User: The target is an NlpC/P60 domain-containing protein from Myxococcaceae.

Target sequence: MLSFQKAKGLKQDGIVGPKTWGALNAGGVKPPPKPQPGTKGTAEAFVQKALAQKGDRYVFGAETNLNDPNPSKFDCSELVQWAAHQAGVSVPDGTMNQVPYFKQKGTTISVDEALRTRGALLYRPGHVAISLGDGRTIEARGSAYGVGIFNANGRGWTSGALIPGLKYG

Starting minibinder sequence: DDDEFENMTLEQLMQLASQLLDDVLDNKKPSKEQVEKVVQAVTAYFKKNGITTTAKEYFKIMIKILYEALEALQ

Here is the predicted structure of the unmutated complex.
């Protein structure tokens, strides 16, 4: 059972080494360049679609048209669903349906594995983020944050997942 | 006002609760009243609508972490 101490105190060195994480955050390093589309059907395509929405608003309860090439708003699960659709795969609507879907498909993974796997999903009850594989996320985080890149550590993740049909790696 | 939660889906209510957890894990302090109001809304939803065992377990994990985190901020 996950506790606050464990949720808050997850070490970066379990997934991404402290030196790698520190280098990514050191010295006020500028955000990476605008993402490029990846090959359809790949985890990179999925990640690039999500990254392209950086700066969009978080709207609680947003219903995103999956065929809209540039939606203006998301909630956490809609960003994942939309980006997956744009990358050529489908996931269910909402975190409450997504988590058991991945378990049934046999693609649930540990939080530690998800943190080091670009395009894996990080779940806690009521929230989902996309791992960048380097201790960061791309996610629709909340009204105060919008869609952005955040530190993945200390966020209370309880499970990870791979999206069936995406080619990872 | 008191209809705000009544029209929410379970997914929306869970997301609302998860945002409070995110705040606490990010060293912000939502009021105890705000937290209890949202927890009561989710609990009422379970009571009214009949909910799977998986969803109840999922919610229990979140509530445990949320209240432990709130206690640690004191």

Advisor: The structures here are computed, so every effect on binding is a prediction rather than a measurement.

User: What does Y58->D do in the binder's third helix?

Advisor: Predicted binding is unchanged, and the parent sequence stays. The tyrosine rests against target M96 and P125, while aspartate only grazes P125. The ring's packing therefore seems dispensable.

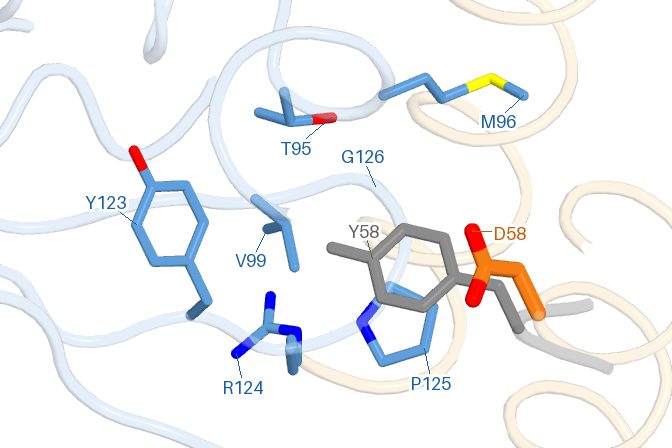
Binder Y58->D near target M96 and P125, with the old side chain gray, the new one orange and target residues blue. Each close-up shows one of several predicted models, with close polar atoms joined by dashes; the text goes by what most predictions agree on, which may be fewer bonds.

User: And I65->M, further along that helix?

Advisor: This substitution is expected to enhance affinity, and the variant becomes the parent sequence. Isoleucine hardly reaches target T158, whereas methionine packs against both G156 and T158. Its longer, flexible chain probably bridges a gap, outweighing the lost contact between binder Q19 and target Y58.

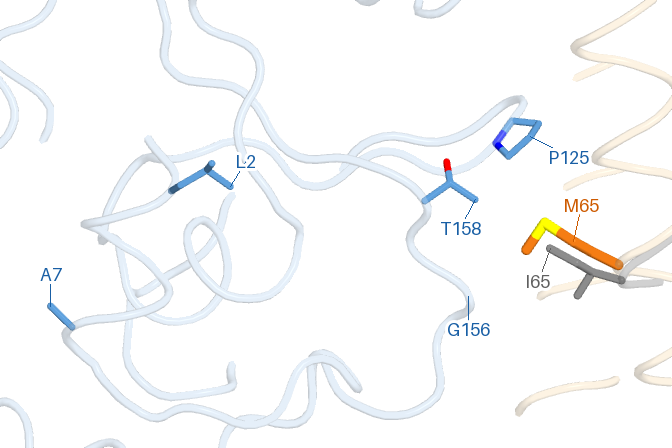
Binder I65->M near target G156 and T158.

User: What about E11->D in the first helix?

Advisor: The calculation disfavors it. Glutamate lies against target G94 and T95, hydrogen-bonding to T95 and to the backbone of T95 and M96. Aspartate, one carbon shorter, loses these contacts and sits near the negative target D75. Reach appears to matter, and a new bond from binder Q15 to target D75 does not compensate.

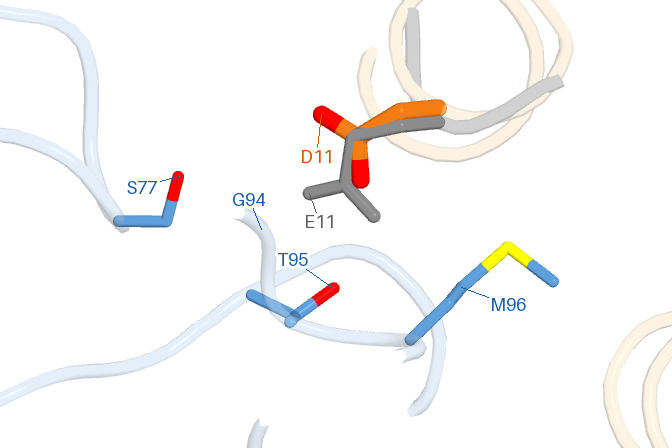
Binder E11->D near target G94, T95 and M96.

User: How does M14->F fare, one turn along?

Advisor: Predicted binding is sharply reduced. Methionine only brushes target M96, P125 and G126. Phenylalanine packs against M96, but binder S18 loses its hydrogen bond to the target P125 backbone, and binder M62 loses its packing on that proline. The rigid ring may wedge these surfaces apart.

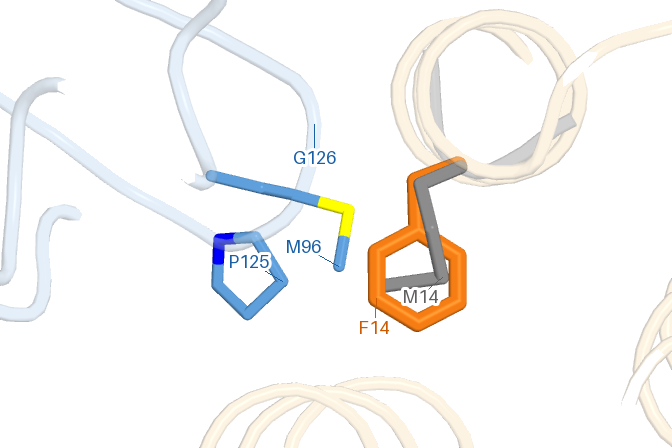
Binder M14->F near target M96, P125 and G126.

User: What happens with L25->E + I61->F, in the first and third helices?

Advisor: The pair underperforms badly in silico. Binder position 25 trades packing against target R155 for a salt bridge to R124, while position 61 still contacts target P125. Binder D22 and M65 lose their packing on target R124 and G156, respectively. The salt bridge is evidently not enough, but either substitution could be responsible.

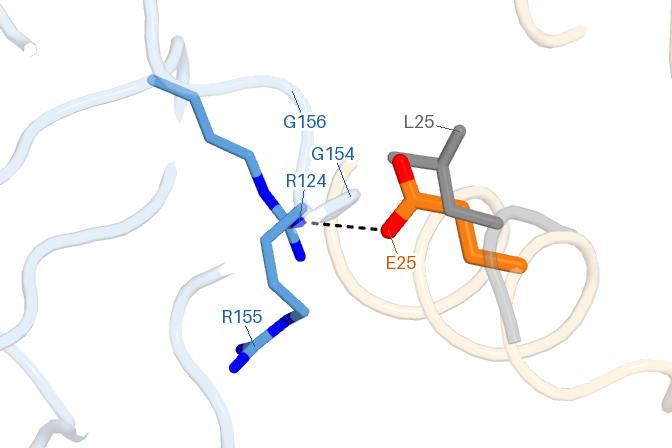
Binder L25->E near target R124 and R155.

User: And Q12->S in the first helix?

Advisor: The calculation shows no real difference, so the parent sequence stays. Glutamine packs against target G61, while serine barely meets F60 and G61, and binder Q19 gains contact with target G142. The glutamine's packing probably contributes little.

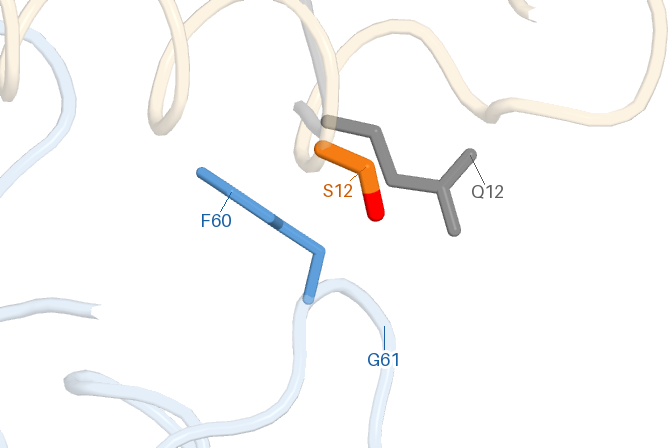
Binder Q12->S near target F60 and G61.

User: What about Q12->Y?

Advisor: It is expected to reduce affinity. Tyrosine packs against target F60 as well as G61, so the contacts do not explain the decline. Since serine is tolerated, this loop may simply accommodate a bulky ring poorly.

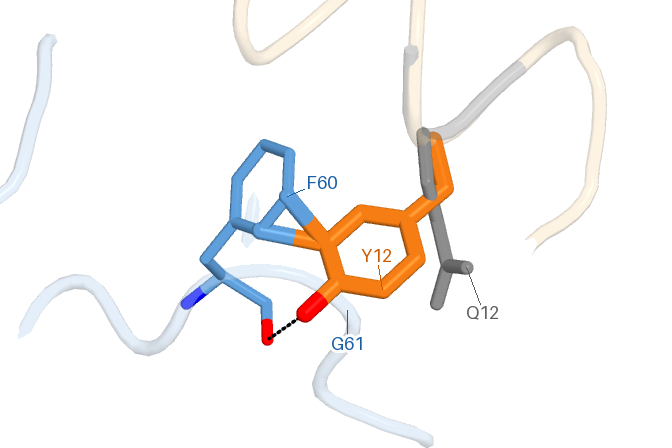
Binder Q12->Y near target F60 and G61.

User: How about Q12->D + Q19->F, both in the first helix?

Advisor: This variant is disfavored by the calculation. Binder F19 packs against target Y58, F60, R141 and G142, where glutamine makes only glancing contact. Binder D12 hydrogen-bonds to the target G61 backbone but lies near D75. Charge repulsion could offset the added packing, though the two effects cannot be separated.

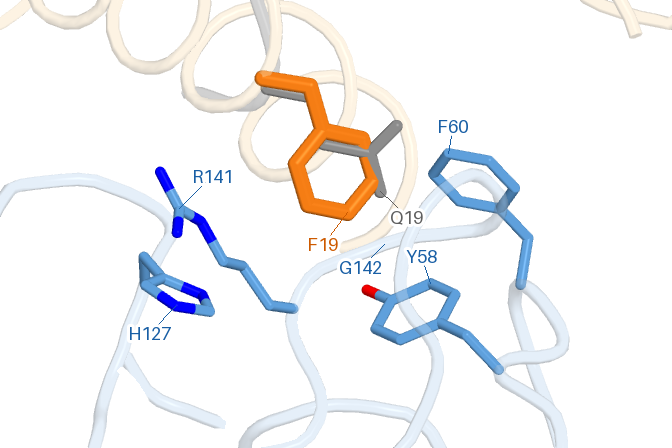
Binder Q19->F near target Y58, F60, R141 and G142.

User: What does Y58->K do in the binder?

Advisor: Predicted binding is greatly reduced. The parent's tyrosine lies against target M96, V99 and P125, but the variant has no reliable placement, so its contacts are unknown. Because aspartate is tolerated here, losing the ring is an unlikely cause. A positive charge near target R124 may be the problem.

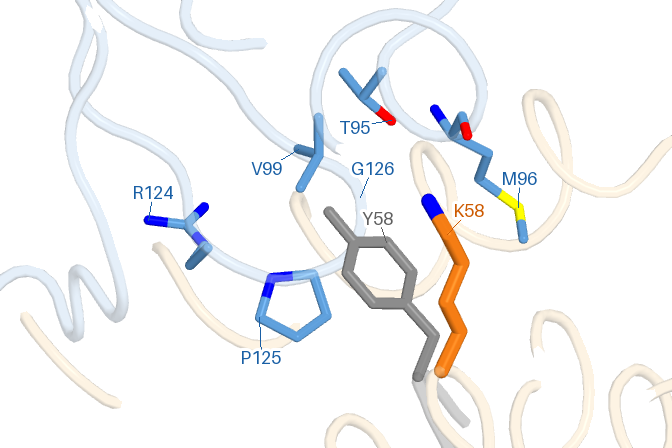
Binder Y58->K, overlaid on the parent's pose, near target M96, R124 and P125.

User: And E11->Y + D26->L, near opposite ends of the first helix?

Advisor: Together they are expected to reduce affinity substantially. Binder Y11 hydrogen-bonds to target S77 and packs against G94 and M96, but gives up glutamate's bonds to T95 and M96. Binder L26 cannot keep aspartate's hydrogen bond to target Y145. Polar anchors disappear at both ends, and either loss could matter.

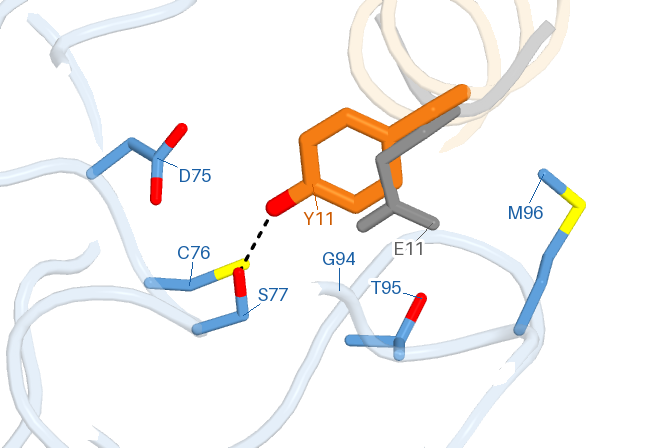
Binder E11->Y near target S77, G94, T95 and M96.

User: What about Q15->E + Y58->E, in the binder's first and third helices?

Advisor: Predicted binding is about the same, and neither is kept. Like glutamine, binder E15 hydrogen-bonds to target Y58 and packs against F60 and C76, although its charge now sits near target D75. Binder E58 only skims target V99 and P125. The preserved contacts at position 15 may explain the tolerance.

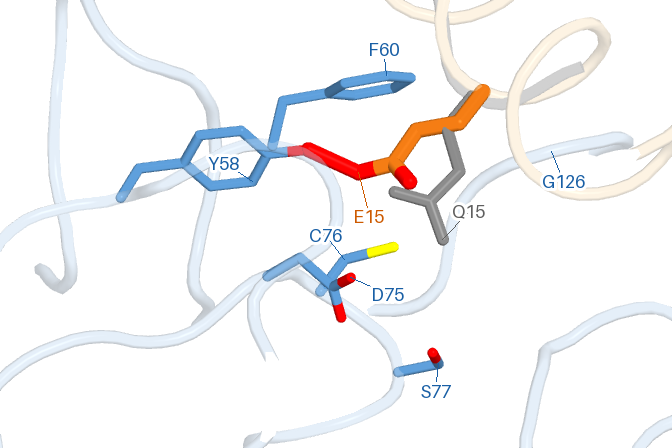
Binder Q15->E near target Y58, F60, D75 and C76.

User: How does L21->V fare in the first helix?

Advisor: It underperforms in silico. Both side chains scarcely contact target R124, yet binder M65 loses its packing on target G156 and T158, and binder Q12 loses target G61. Leucine may support the binder's shape, which the shorter valine, a poorer helix former, could disturb.

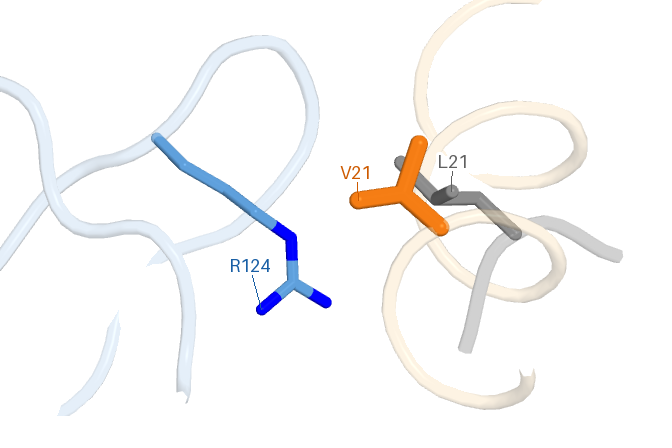
Binder L21->V near target R124.

User: And L21->Q?

Advisor: The calculation strongly disfavors it. Glutamine also just grazes target R124. Binder E11 and M14 gain packing, but binder M62 and M65 lose theirs on target P125 and G156. As with valine, the effect looks indirect, suggesting that leucine's nonpolar bulk helps position the third helix.

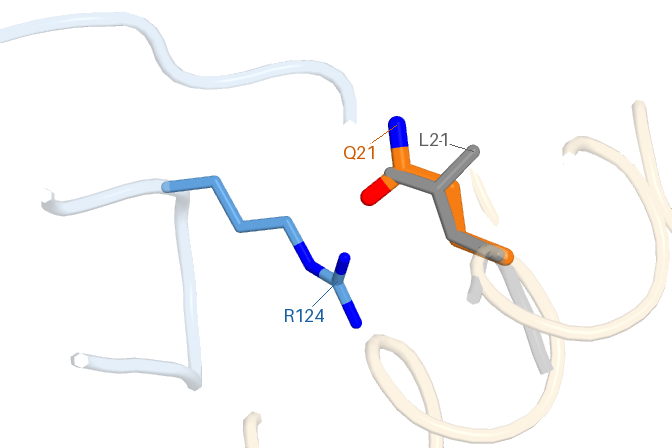
Binder L21->Q near target R124.

User: What happens with D26->S + K28->L, where the first helix runs into a loop?

Advisor: Predicted binding drops steeply. Both original residues hydrogen-bond to target Y145. Serine is shorter, and leucine's side chain cannot form such bonds, so that attachment may be lost. The modeled pose is too uncertain to confirm this or to single out either substitution.

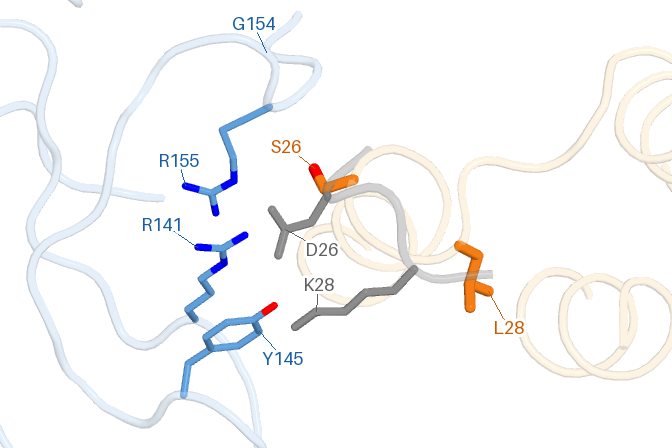
Binder D26->S + K28->L, overlaid on the parent's pose, near target R141 and Y145.

User: How about Q12->E + I61->R, in the first and third helices?

Advisor: This variant underperforms by a wide margin in silico. The parent's Q12 and I61 pack against target G61 and P125, respectively. Neither replacement keeps a stable contact, and the binder shifts position. Arginine may suit the nonpolar proline poorly, but the glutamate could also contribute.

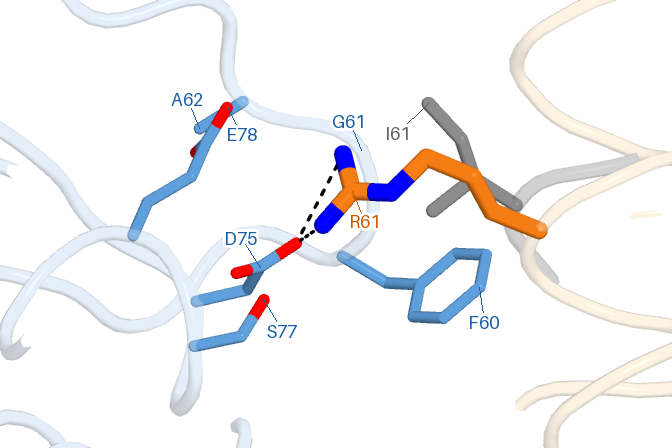
Binder I61->R, with the parent overlaid on the new pose, near target F60, D75 and E78.

User: And E11->Y + Y58->Q in the binder?

Advisor: Predicted binding is reduced. Binder Y11 hydrogen-bonds to target D75 and S77 instead of T95 and M96. Binder Q58 keeps contact with target P125 but loses M96 and V99. The shorter aspartate also loses out at position 11, which hints that glutamate's bonds are hard to replace, though this pair does not isolate the cause.

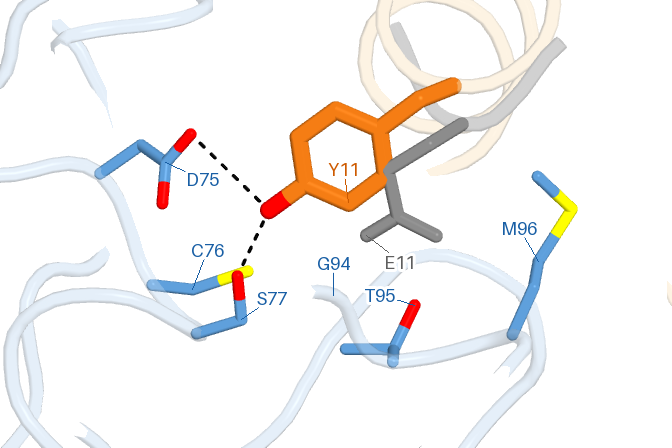
Binder E11->Y near target D75, S77, T95 and M96.

User: What does Q15->K + Y58->D do in the binder?

Advisor: Predicted binding is improved, and the variant becomes the parent sequence. Binder K15 gives up glutamine's contacts with target Y58 and F60, but forms a salt bridge with D75, hydrogen-bonds to S77 and packs against C76 and G126. Binder D58 retains only target P125. A long, positive side chain plausibly suits the acidic D75. Y58->D alone is neutral in the starting design, but Q15->K never appears alone, so the gain belongs to the pair.

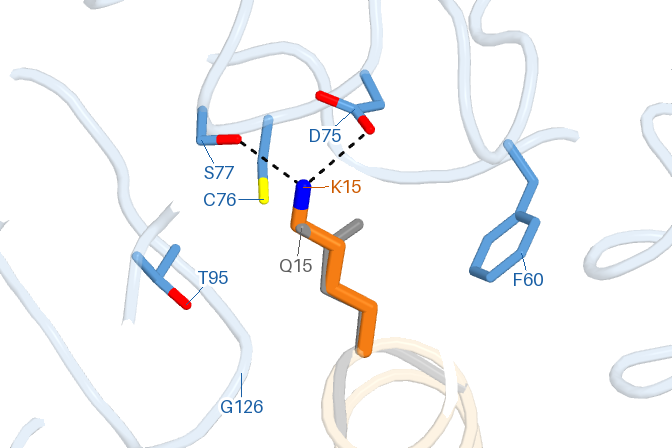
Binder Q15->K, with the previous parent overlaid on the new pose, near target D75, C76 and S77.

User: Which design comes out best, and what does this target want from a binder?

Advisor: The best carries Q15->K + Y58->D + I65->M. It outperforms the starting design in silico and has a confidently modeled interface.

Final sequence: DDDEFENMTLEQLMKLASQLLDDVLDNKKPSKEQVEKVVQAVTAYFKKNGITTTAKEDFKIMIKMLYEALEALQ

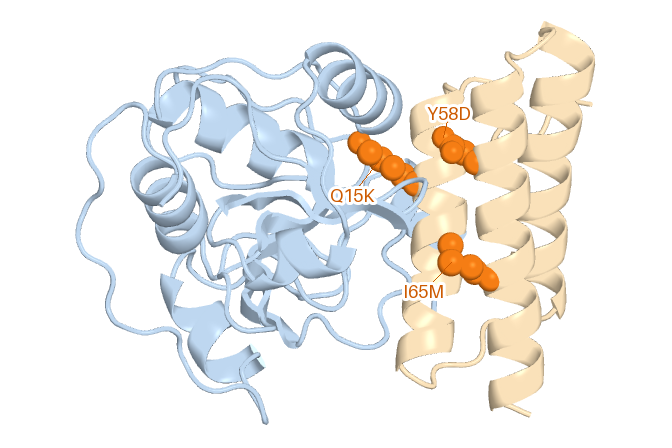
The final complex, with the target pale blue, the binder pale orange and the substituted side chains as orange spheres.

The predictions favor a first helix with polar anchors along its length. Binder E11 reaches the target T95 and M96 backbone, K15 pairs with target D75, and D26 and K28 hydrogen-bond to target Y145. Binder S18 bonds to target R124 and P125, and D22 pairs with target R124, R141 and R155, though neither binder position is varied.

Nonpolar side chains complete the modeled fit: binder L25 against target R155, I61 and M62 against target P125, and a long, flexible M65 against target G156 and T158. Binder M14 and L21 are best retained despite their slight direct contact, while position 12 tolerates serine and position 58 accepts an acidic residue.

The calculations argue against shortening binder E11, placing bulky rings at 12 or 14, putting valine or glutamine at 21 or lysine at 58, and replacing D26 and K28 together. Extra contacts alone do not ensure better predicted binding, especially when existing ones are displaced.